Mutations in a minibinder designed against Dyella NapD

The binder covered a face of the Dyella chaperone NapD formed mainly by beta strands, where hydrophobic and aromatic side chains lay beside several acidic ones. It was a helical minibinder of 68 residues, with its first helix resting across the strands and its second reaching an adjoining loop.

Target sequence: MSDVHAPRPGAPARDEHHISSLVVLHRPEATDALKAFVDHRPALDIAVQGDCRCVMVCETDSQRAVMDHIDALEALPGVINVSLIYHHVEPRAVMDDVMETGATPRGTDA

Starting binder sequence: SYFERRARRRVYHIVKSAYEFGGDISDDMLFKNIRKIIDKFARRFGARPLSEKQLRRFFEEAKRKANQ

The predicted pose of the binder on its target:
Amino acid sequence: MSDVHAPRPGAPARDEHHISSLVVLHRPEATDALKAFVDHRPALDIAVQGDCRCVMVCETDSQRAVMDHIDALEALPGVINVSLIYHHVEPRAVMDDVMETGATPRGTDA
Amino acid sequence: SYFERRARRRVYHIVKSAYEFGGDISDDMLFKNIRKIIDKFARRFGARPLSEKQLRRFFEEAKRKANQ
């Protein structure tokens, strides 16, 4: 089921991967709903689940997509707020062999 | 490989976020969550999943860097 949502290889505007970390503050009763919500969204994963706090990782192909996920999380009953704590962008063009690491195994930490 | 480098960076990102904002998560639980996240990334990237040994190596490295 989750495997059918492989991201499209070519982004429409730019070939970028956005990796974001979110802190979700929530009532304890929202925990199960949060877990279910994340299970239905390939872009989201829970890294840490506390009693009233959840650290999530969000991987998207645009900044707008990150914000859409944040808005959806904030709309859930029992969610108090969602804070974006890290945002990192990587080039998506990993298929070519001449990237910034020198292309060959010398830049790959095996 | 590009996948392994990307996965290594993601492990570091996750560990750093968990240590700074995640409270008292155990290393075993964090590693389990990282396994799931990195396996999902491998599927989207079109790569084979990392071995347990390789993922553990990245996890230990990330912990050292996050604790500098």

All complexes were modeled, so both the structures and the binding outcomes were predictions rather than measurements. Each candidate was made by mutating the reference, meaning the best binder up to that point, and was then compared with it.

The first candidate carried E20W + R44K. Binder Glu20, in the first helix, had hydrogen-bonded to target Tyr86, while Arg44, in the second, had only grazed target Glu59. Predicted affinity decreased, and the starting design remained the reference. Trp20 lay against target Val23, Ile85 and Tyr86, and Lys44 brushed target Pro42. The binder shifted, however, separating its Ile14 from target Val57 and its Phe21 from target Val23. Those losses and the missing hydrogen bond may have outweighed the added packing.

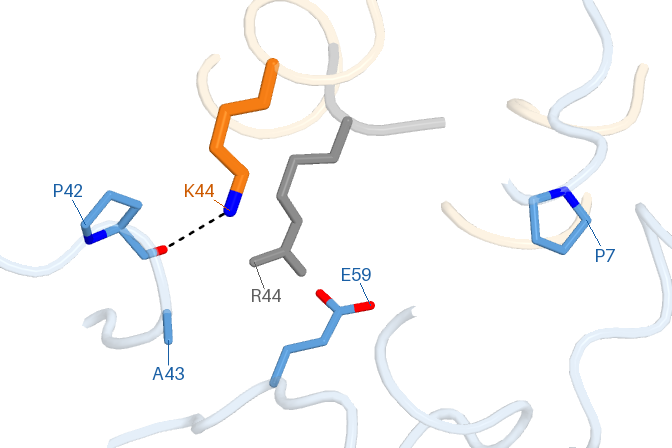
R44K is shown with the old side chain in gray, the new one in orange, and target Pro7, Pro42, Ala43 and Glu59 in blue. These views use one predicted model apiece and draw its polar contacts as dashes; a bond that most other predictions lack is treated as absent in the text.

R6L + I25L altered the first helix and the loop after it. Arg6 had formed a salt bridge with target Glu90 and a hydrogen bond to the backbone of target Pro91, and Ile25 had rested on target Val48. This candidate was predicted to bind far worse. The leucines still touched target Glu90 and Val48, respectively, but Leu6 could not make arginine's polar bonds, and binder Glu20 lost its bond to target Tyr86. These losses offered a plausible cause, although neither mutation was tested alone.

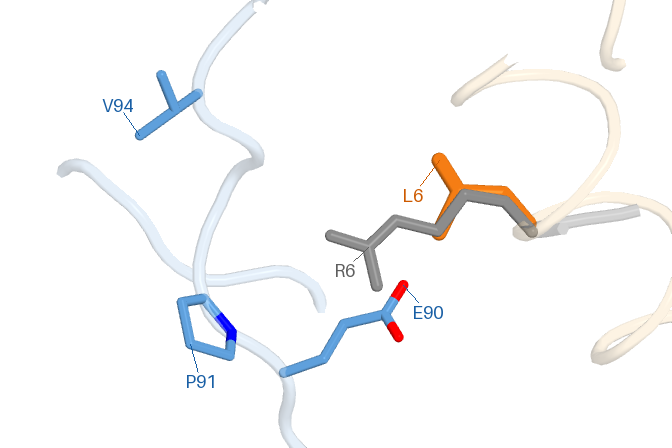
R6L is shown beside target Glu90, Pro91 and Val94.

R8H replaced a first-helix arginine that had barely reached target Asp109. Predicted affinity was essentially unchanged, and the mutation was not kept. His8 made no lasting contact with NapD, suggesting that this position contributed little.

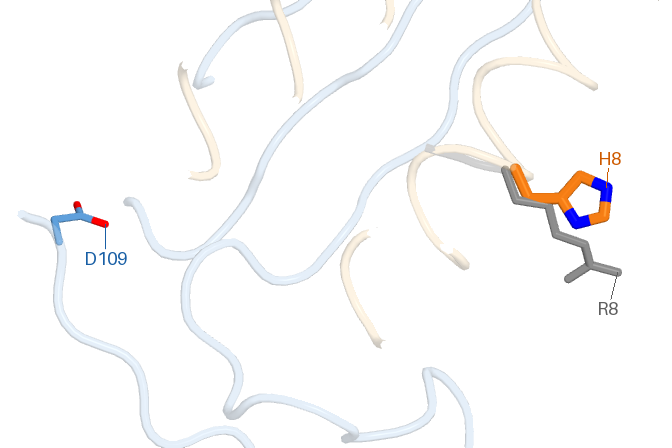
R8H is shown near target Asp109.

At the next position, R9A removed a side chain that had lightly touched target Glu90. The mutation was expected neither to help nor to hurt and was set aside. Ala9 had no stable partner on the target, but there had apparently been little to lose.

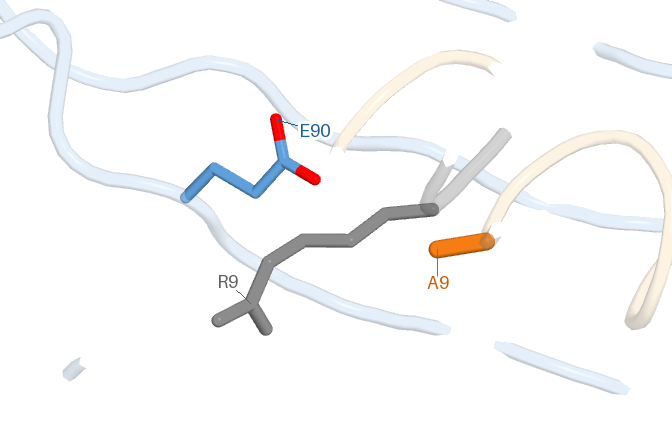
R9A is shown with target Glu90.

H13Y changed the middle of the first helix, where His13 had sat against target Ile19 and Tyr86 and hydrogen-bonded to target Ser21. The candidate was predicted to bind better and became the reference. Tyr13 gave up that hydrogen bond but kept the packing and extended it to target His88, so the larger ring probably filled this patch more fully. The binder also moved: its Tyr2 and Arg6 reached target His17, and Arg6 switched its salt bridge from target Glu90 to Glu59.

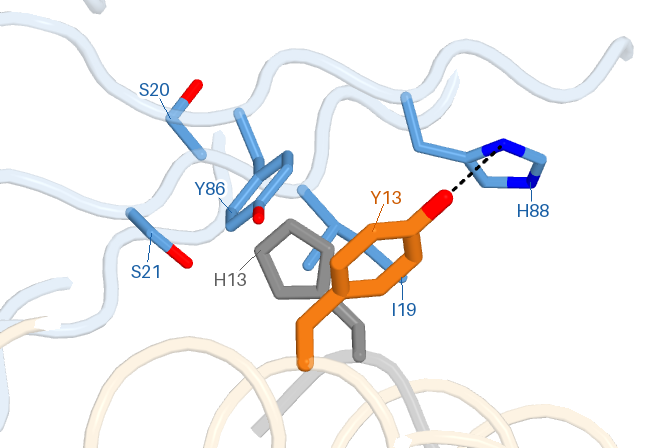
H13Y is shown among target Ile19, Ser20, Ser21, Tyr86 and His88.

K16E reversed the charge of a first-helix lysine that had lain along target Tyr86. The mutation was expected to hurt and was discarded. Glu16 found no steady contact, and the binder shifted, drawing its Tyr2 and Arg6 away from target His17. A shorter, negatively charged side chain was probably a poor partner for the aromatic ring.

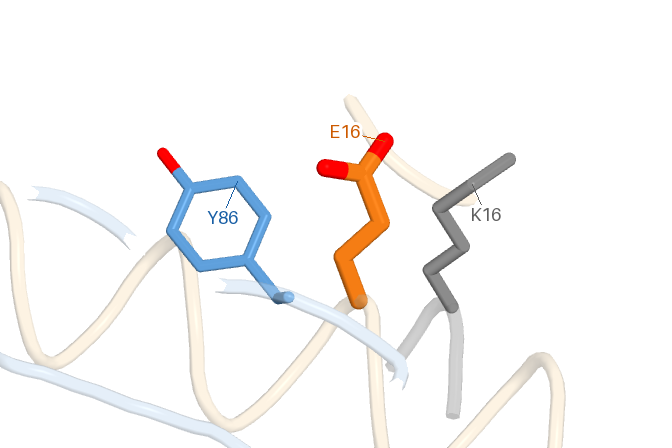
K16E is shown next to target Tyr86.

R9K + F21Y made two conservative changes in the first helix. In the reference, Arg9 had touched target Ile19, hydrogen-bonded to target His88 and paired with target Glu90. Phe21 had covered target Val23 and Ile85, with a backbone hydrogen bond to target Arg53. Predicted binding stayed about the same, and the reference stood. Lys9 kept the packing and salt bridge, though not the hydrogen bond, and Tyr21 reproduced the phenylalanine's contacts, consistent with their similar chemistry.

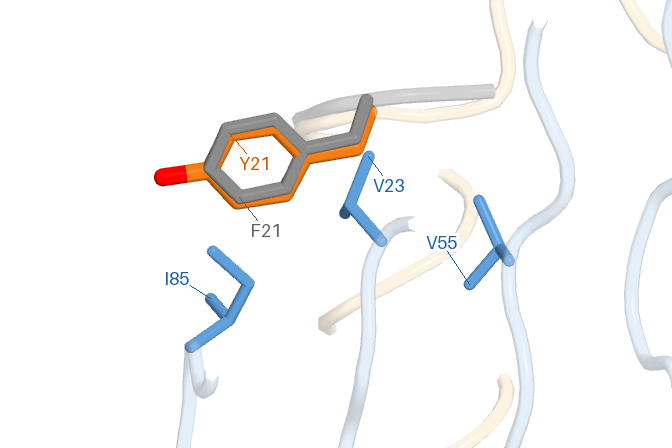
F21Y is shown against target Val23, Val55 and Ile85.

E20Q + F21W replaced the glutamate bonded to target Tyr86 and the ring covering target Val23 and Ile85. There was little change in predicted affinity, and neither mutation was retained. Gln20 only skimmed target Tyr86, while Trp21 preserved the hydrophobic packing without the backbone bond to target Arg53. The patch thus seemed to accept aromatic rings of different sizes.

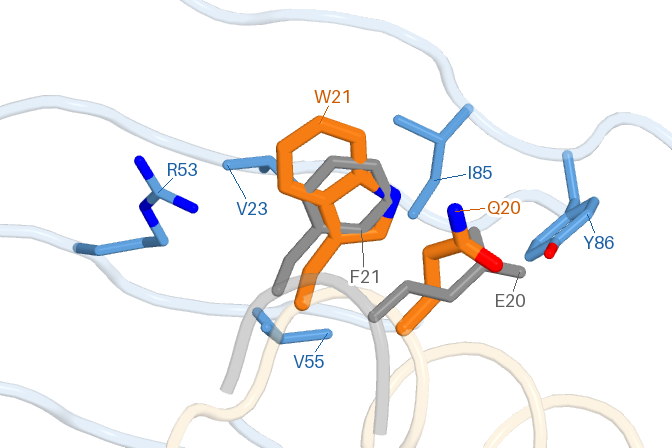
E20Q + F21W is shown with target Val23, Arg53, Val55, Ile85 and Tyr86.

Y2Q + S17L removed two hydroxyl groups from the first helix. Tyr2 had hydrogen-bonded to target His17 and touched target Met95, and Ser17 had hydrogen-bonded to target Ser21. The candidate was predicted to bind about as well as the reference, which was kept. In a shifted pose, Gln2 barely reached target Asp97, whereas Leu17 nestled against target Ser21, Val55 and Ile85. New hydrophobic contact may have offset the lost hydrogen bonds.

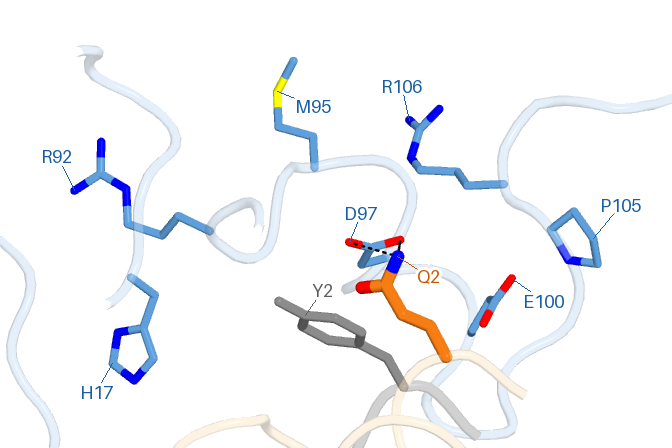
Y2Q is shown with nearby target residues, including His17, Met95 and Asp97.

In I14F + K16V, the original first-helix side chains had rested on target Val57 and Tyr86, respectively. Predicted affinity decreased sharply. Phe14 touched target Ile19 as well as Val57, and Val16 still met target Tyr86, but the binder moved and its Tyr13 lost contact with target Ile19. The rigid phenyl ring may have crowded the interface, and valine generally suits helices poorly, but the two effects could not be separated.

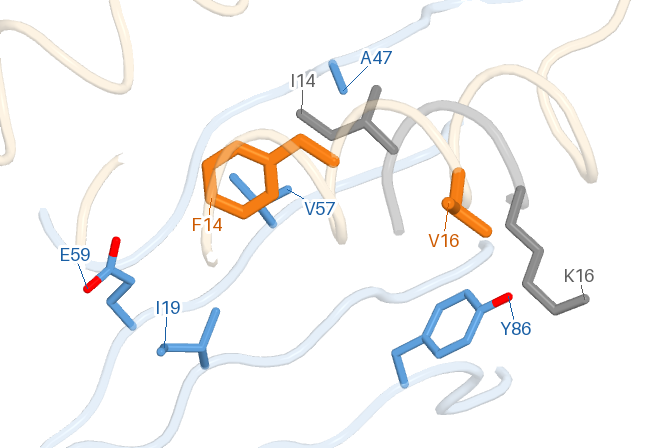
I14F + K16V is shown among target Ile19, Ala47, Val57, Glu59 and Tyr86.

R10K + F21Y changed a first-helix arginine that had formed a salt bridge with target Glu59, along with the phenylalanine over target Val23 and Ile85. Predicted affinity increased, and both mutations joined H13Y in the reference. Lys10 bridged target Asp45 and Glu59, while Tyr21 kept the earlier contacts. Because F21Y had made no evident difference alongside R9K, the fit of lysine between the acidic side chains was the likelier explanation, although R10K was never tested alone.

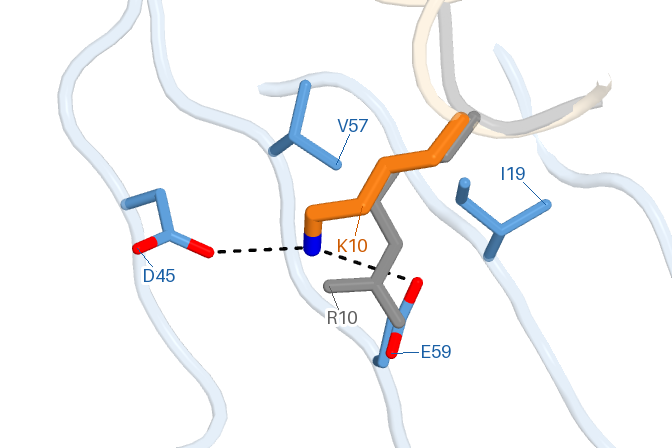
R10K is shown with target Ile19, Asp45, Val57 and Glu59.

R9L + Q54T followed. Arg9 had leaned on target His88 and paired with target Glu90, whereas Gln54, in the third helix, had made no persistent target contact. The pair was expected to have little effect and was not adopted. Leu9 packed against target Ile19 and His88, perhaps compensating for the lost salt bridge, and Thr54 stayed out of the interface.

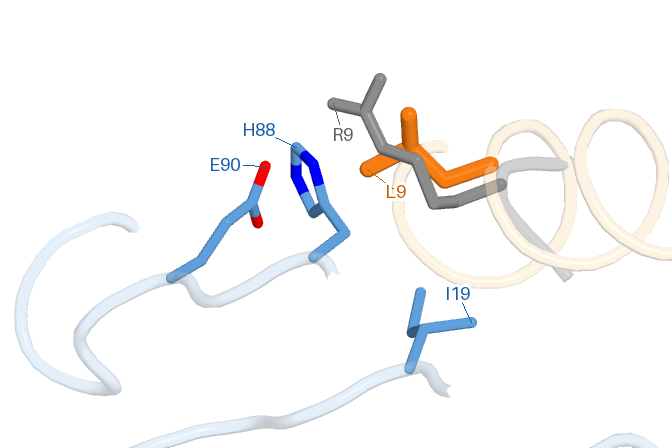
R9L is shown beside target Ile19, His88 and Glu90.

K16L + L30E replaced the lysine on target Tyr86 and a second-helix leucine that had grazed target Ala47 and Val48. The candidate was predicted to bind worse and was dropped. Leu16 still lay on target Tyr86, but Glu30 had no stable target contact. Hydrogen bonds from binder Tyr13 to target His88 and from binder Glu20 to target Tyr86 also disappeared. These indirect losses, or a charge placed near hydrophobic surface, may have been responsible.

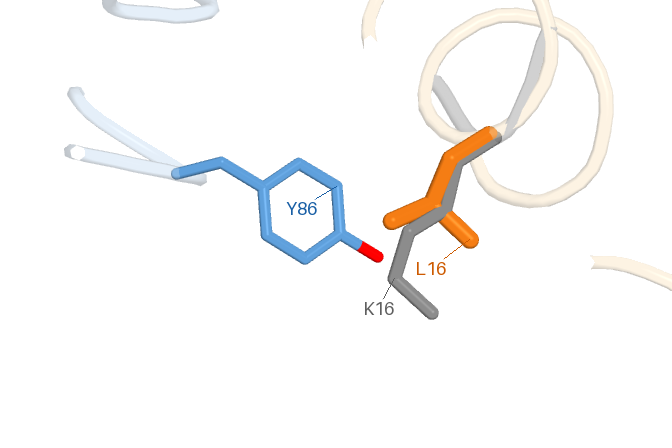
K16L is shown at target Tyr86, with the old binder laid onto the new pose.

R6N + I14R removed one arginine from the first helix and introduced another. Arg6 had touched target His17 and paired with target Glu59, and Ile14 had sat on target Val57. Predicted affinity held roughly level, leaving the reference in place. In a shifted pose, Asn6 only brushed target Met95, while Arg14 kept the contact with target Val57 and formed salt bridges with target Asp45 and Glu59. Binder Lys10 lost its bridge to target Asp45, so the charge pairing seemed largely to have been redistributed.

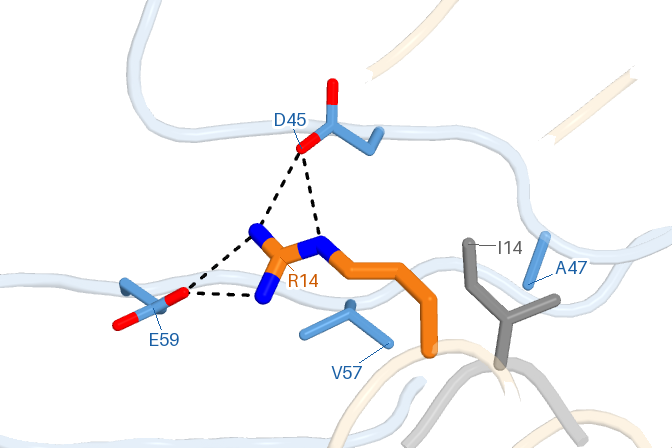
I14R is shown among target Asp45, Ala47, Val57 and Glu59.

K16I + R44K changed the lysine lying along target Tyr86 and the arginine that by then rested on target Pro42. Binding was predicted to be similar, and the mutations were not carried forward. Ile16 maintained the packing on target Tyr86, and Lys44 made only glancing contact with target Pro42, Ala43 and Glu59. A positive charge at binder position 16 therefore appeared dispensable, at least in this combination.

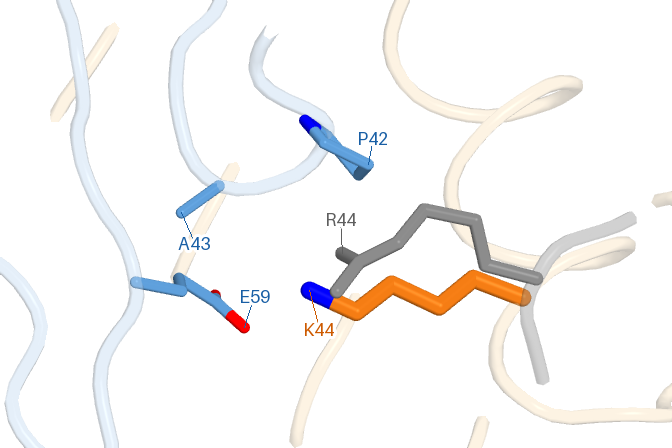
R44K is shown near target Pro42, Ala43 and Glu59.

K40F replaced a second-helix lysine that had touched target Pro42, hydrogen-bonded to the backbone of target Leu44 and formed a salt bridge with target Asp45. Predicted affinity scarcely moved, and the reference was retained. Phe40 merely grazed target Asp45, and binder Tyr13 lost its hydrogen bond to target His88. The contacts did not explain why these losses were tolerated.

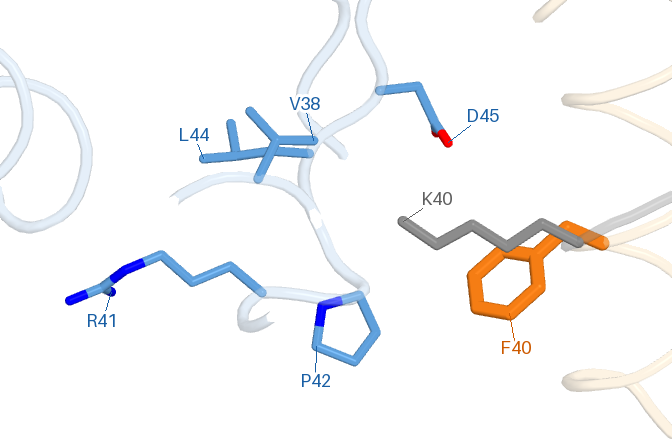
K40F is shown with target Val38, Arg41, Pro42, Leu44 and Asp45.

The best design overall carried R10K + H13Y + F21Y. It was predicted to bind far better than the starting design, and its interface was modeled with confidence.

Final binder sequence: SYFERRARRKVYYIVKSAYEYGGDISDDMLFKNIRKIIDKFARRFGARPLSEKQLRRFFEEAKRKANQ

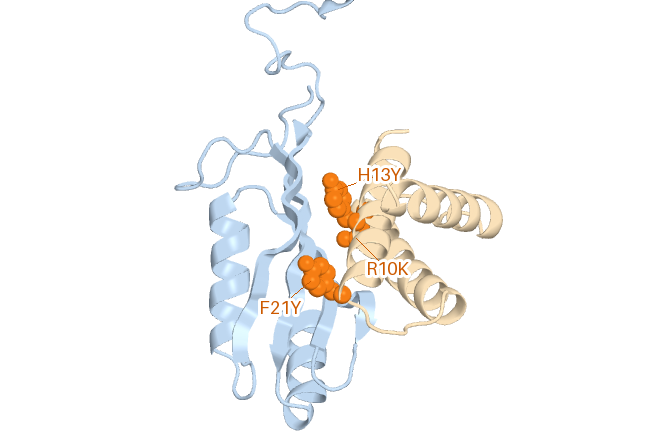
The final complex is shown with the target in pale blue, the binder in pale orange and the side chains changed by R10K + H13Y + F21Y as orange spheres.

Taken together, the predictions favored a first helix that matched aromatic side chains to NapD's hydrophobic patches and positive charges to its acidic ones. The clearest preference was for tyrosine at binder position 13, against target Ile19, Tyr86 and His88. Lysine at position 10, between target Asp45 and Glu59, was probably also favorable. Position 21 accepted phenylalanine, tyrosine or tryptophan over target Val23 and Ile85. Isoleucine at position 14 suited target Val57, and lysine at 16 with glutamate at 20 suited target Tyr86. Binder Ile25, Asn33 and Ile37 completed the interface along target Asp45, Ala47 and Val48, although the last two binder residues were never varied.

Binder positions 2, 8, 9, 17 and 40 tolerated the replacements tried. The predictions disfavored glutamate at position 16 and, less certainly because the mutations came in pairs, phenylalanine at 14, tryptophan at 20, leucine at 6 or 25, valine or leucine at 16, and glutamate at 30. Added bulk was favored where it extended existing packing, and it tended to be disfavored where neighboring binder residues lost their hydrophobic contacts.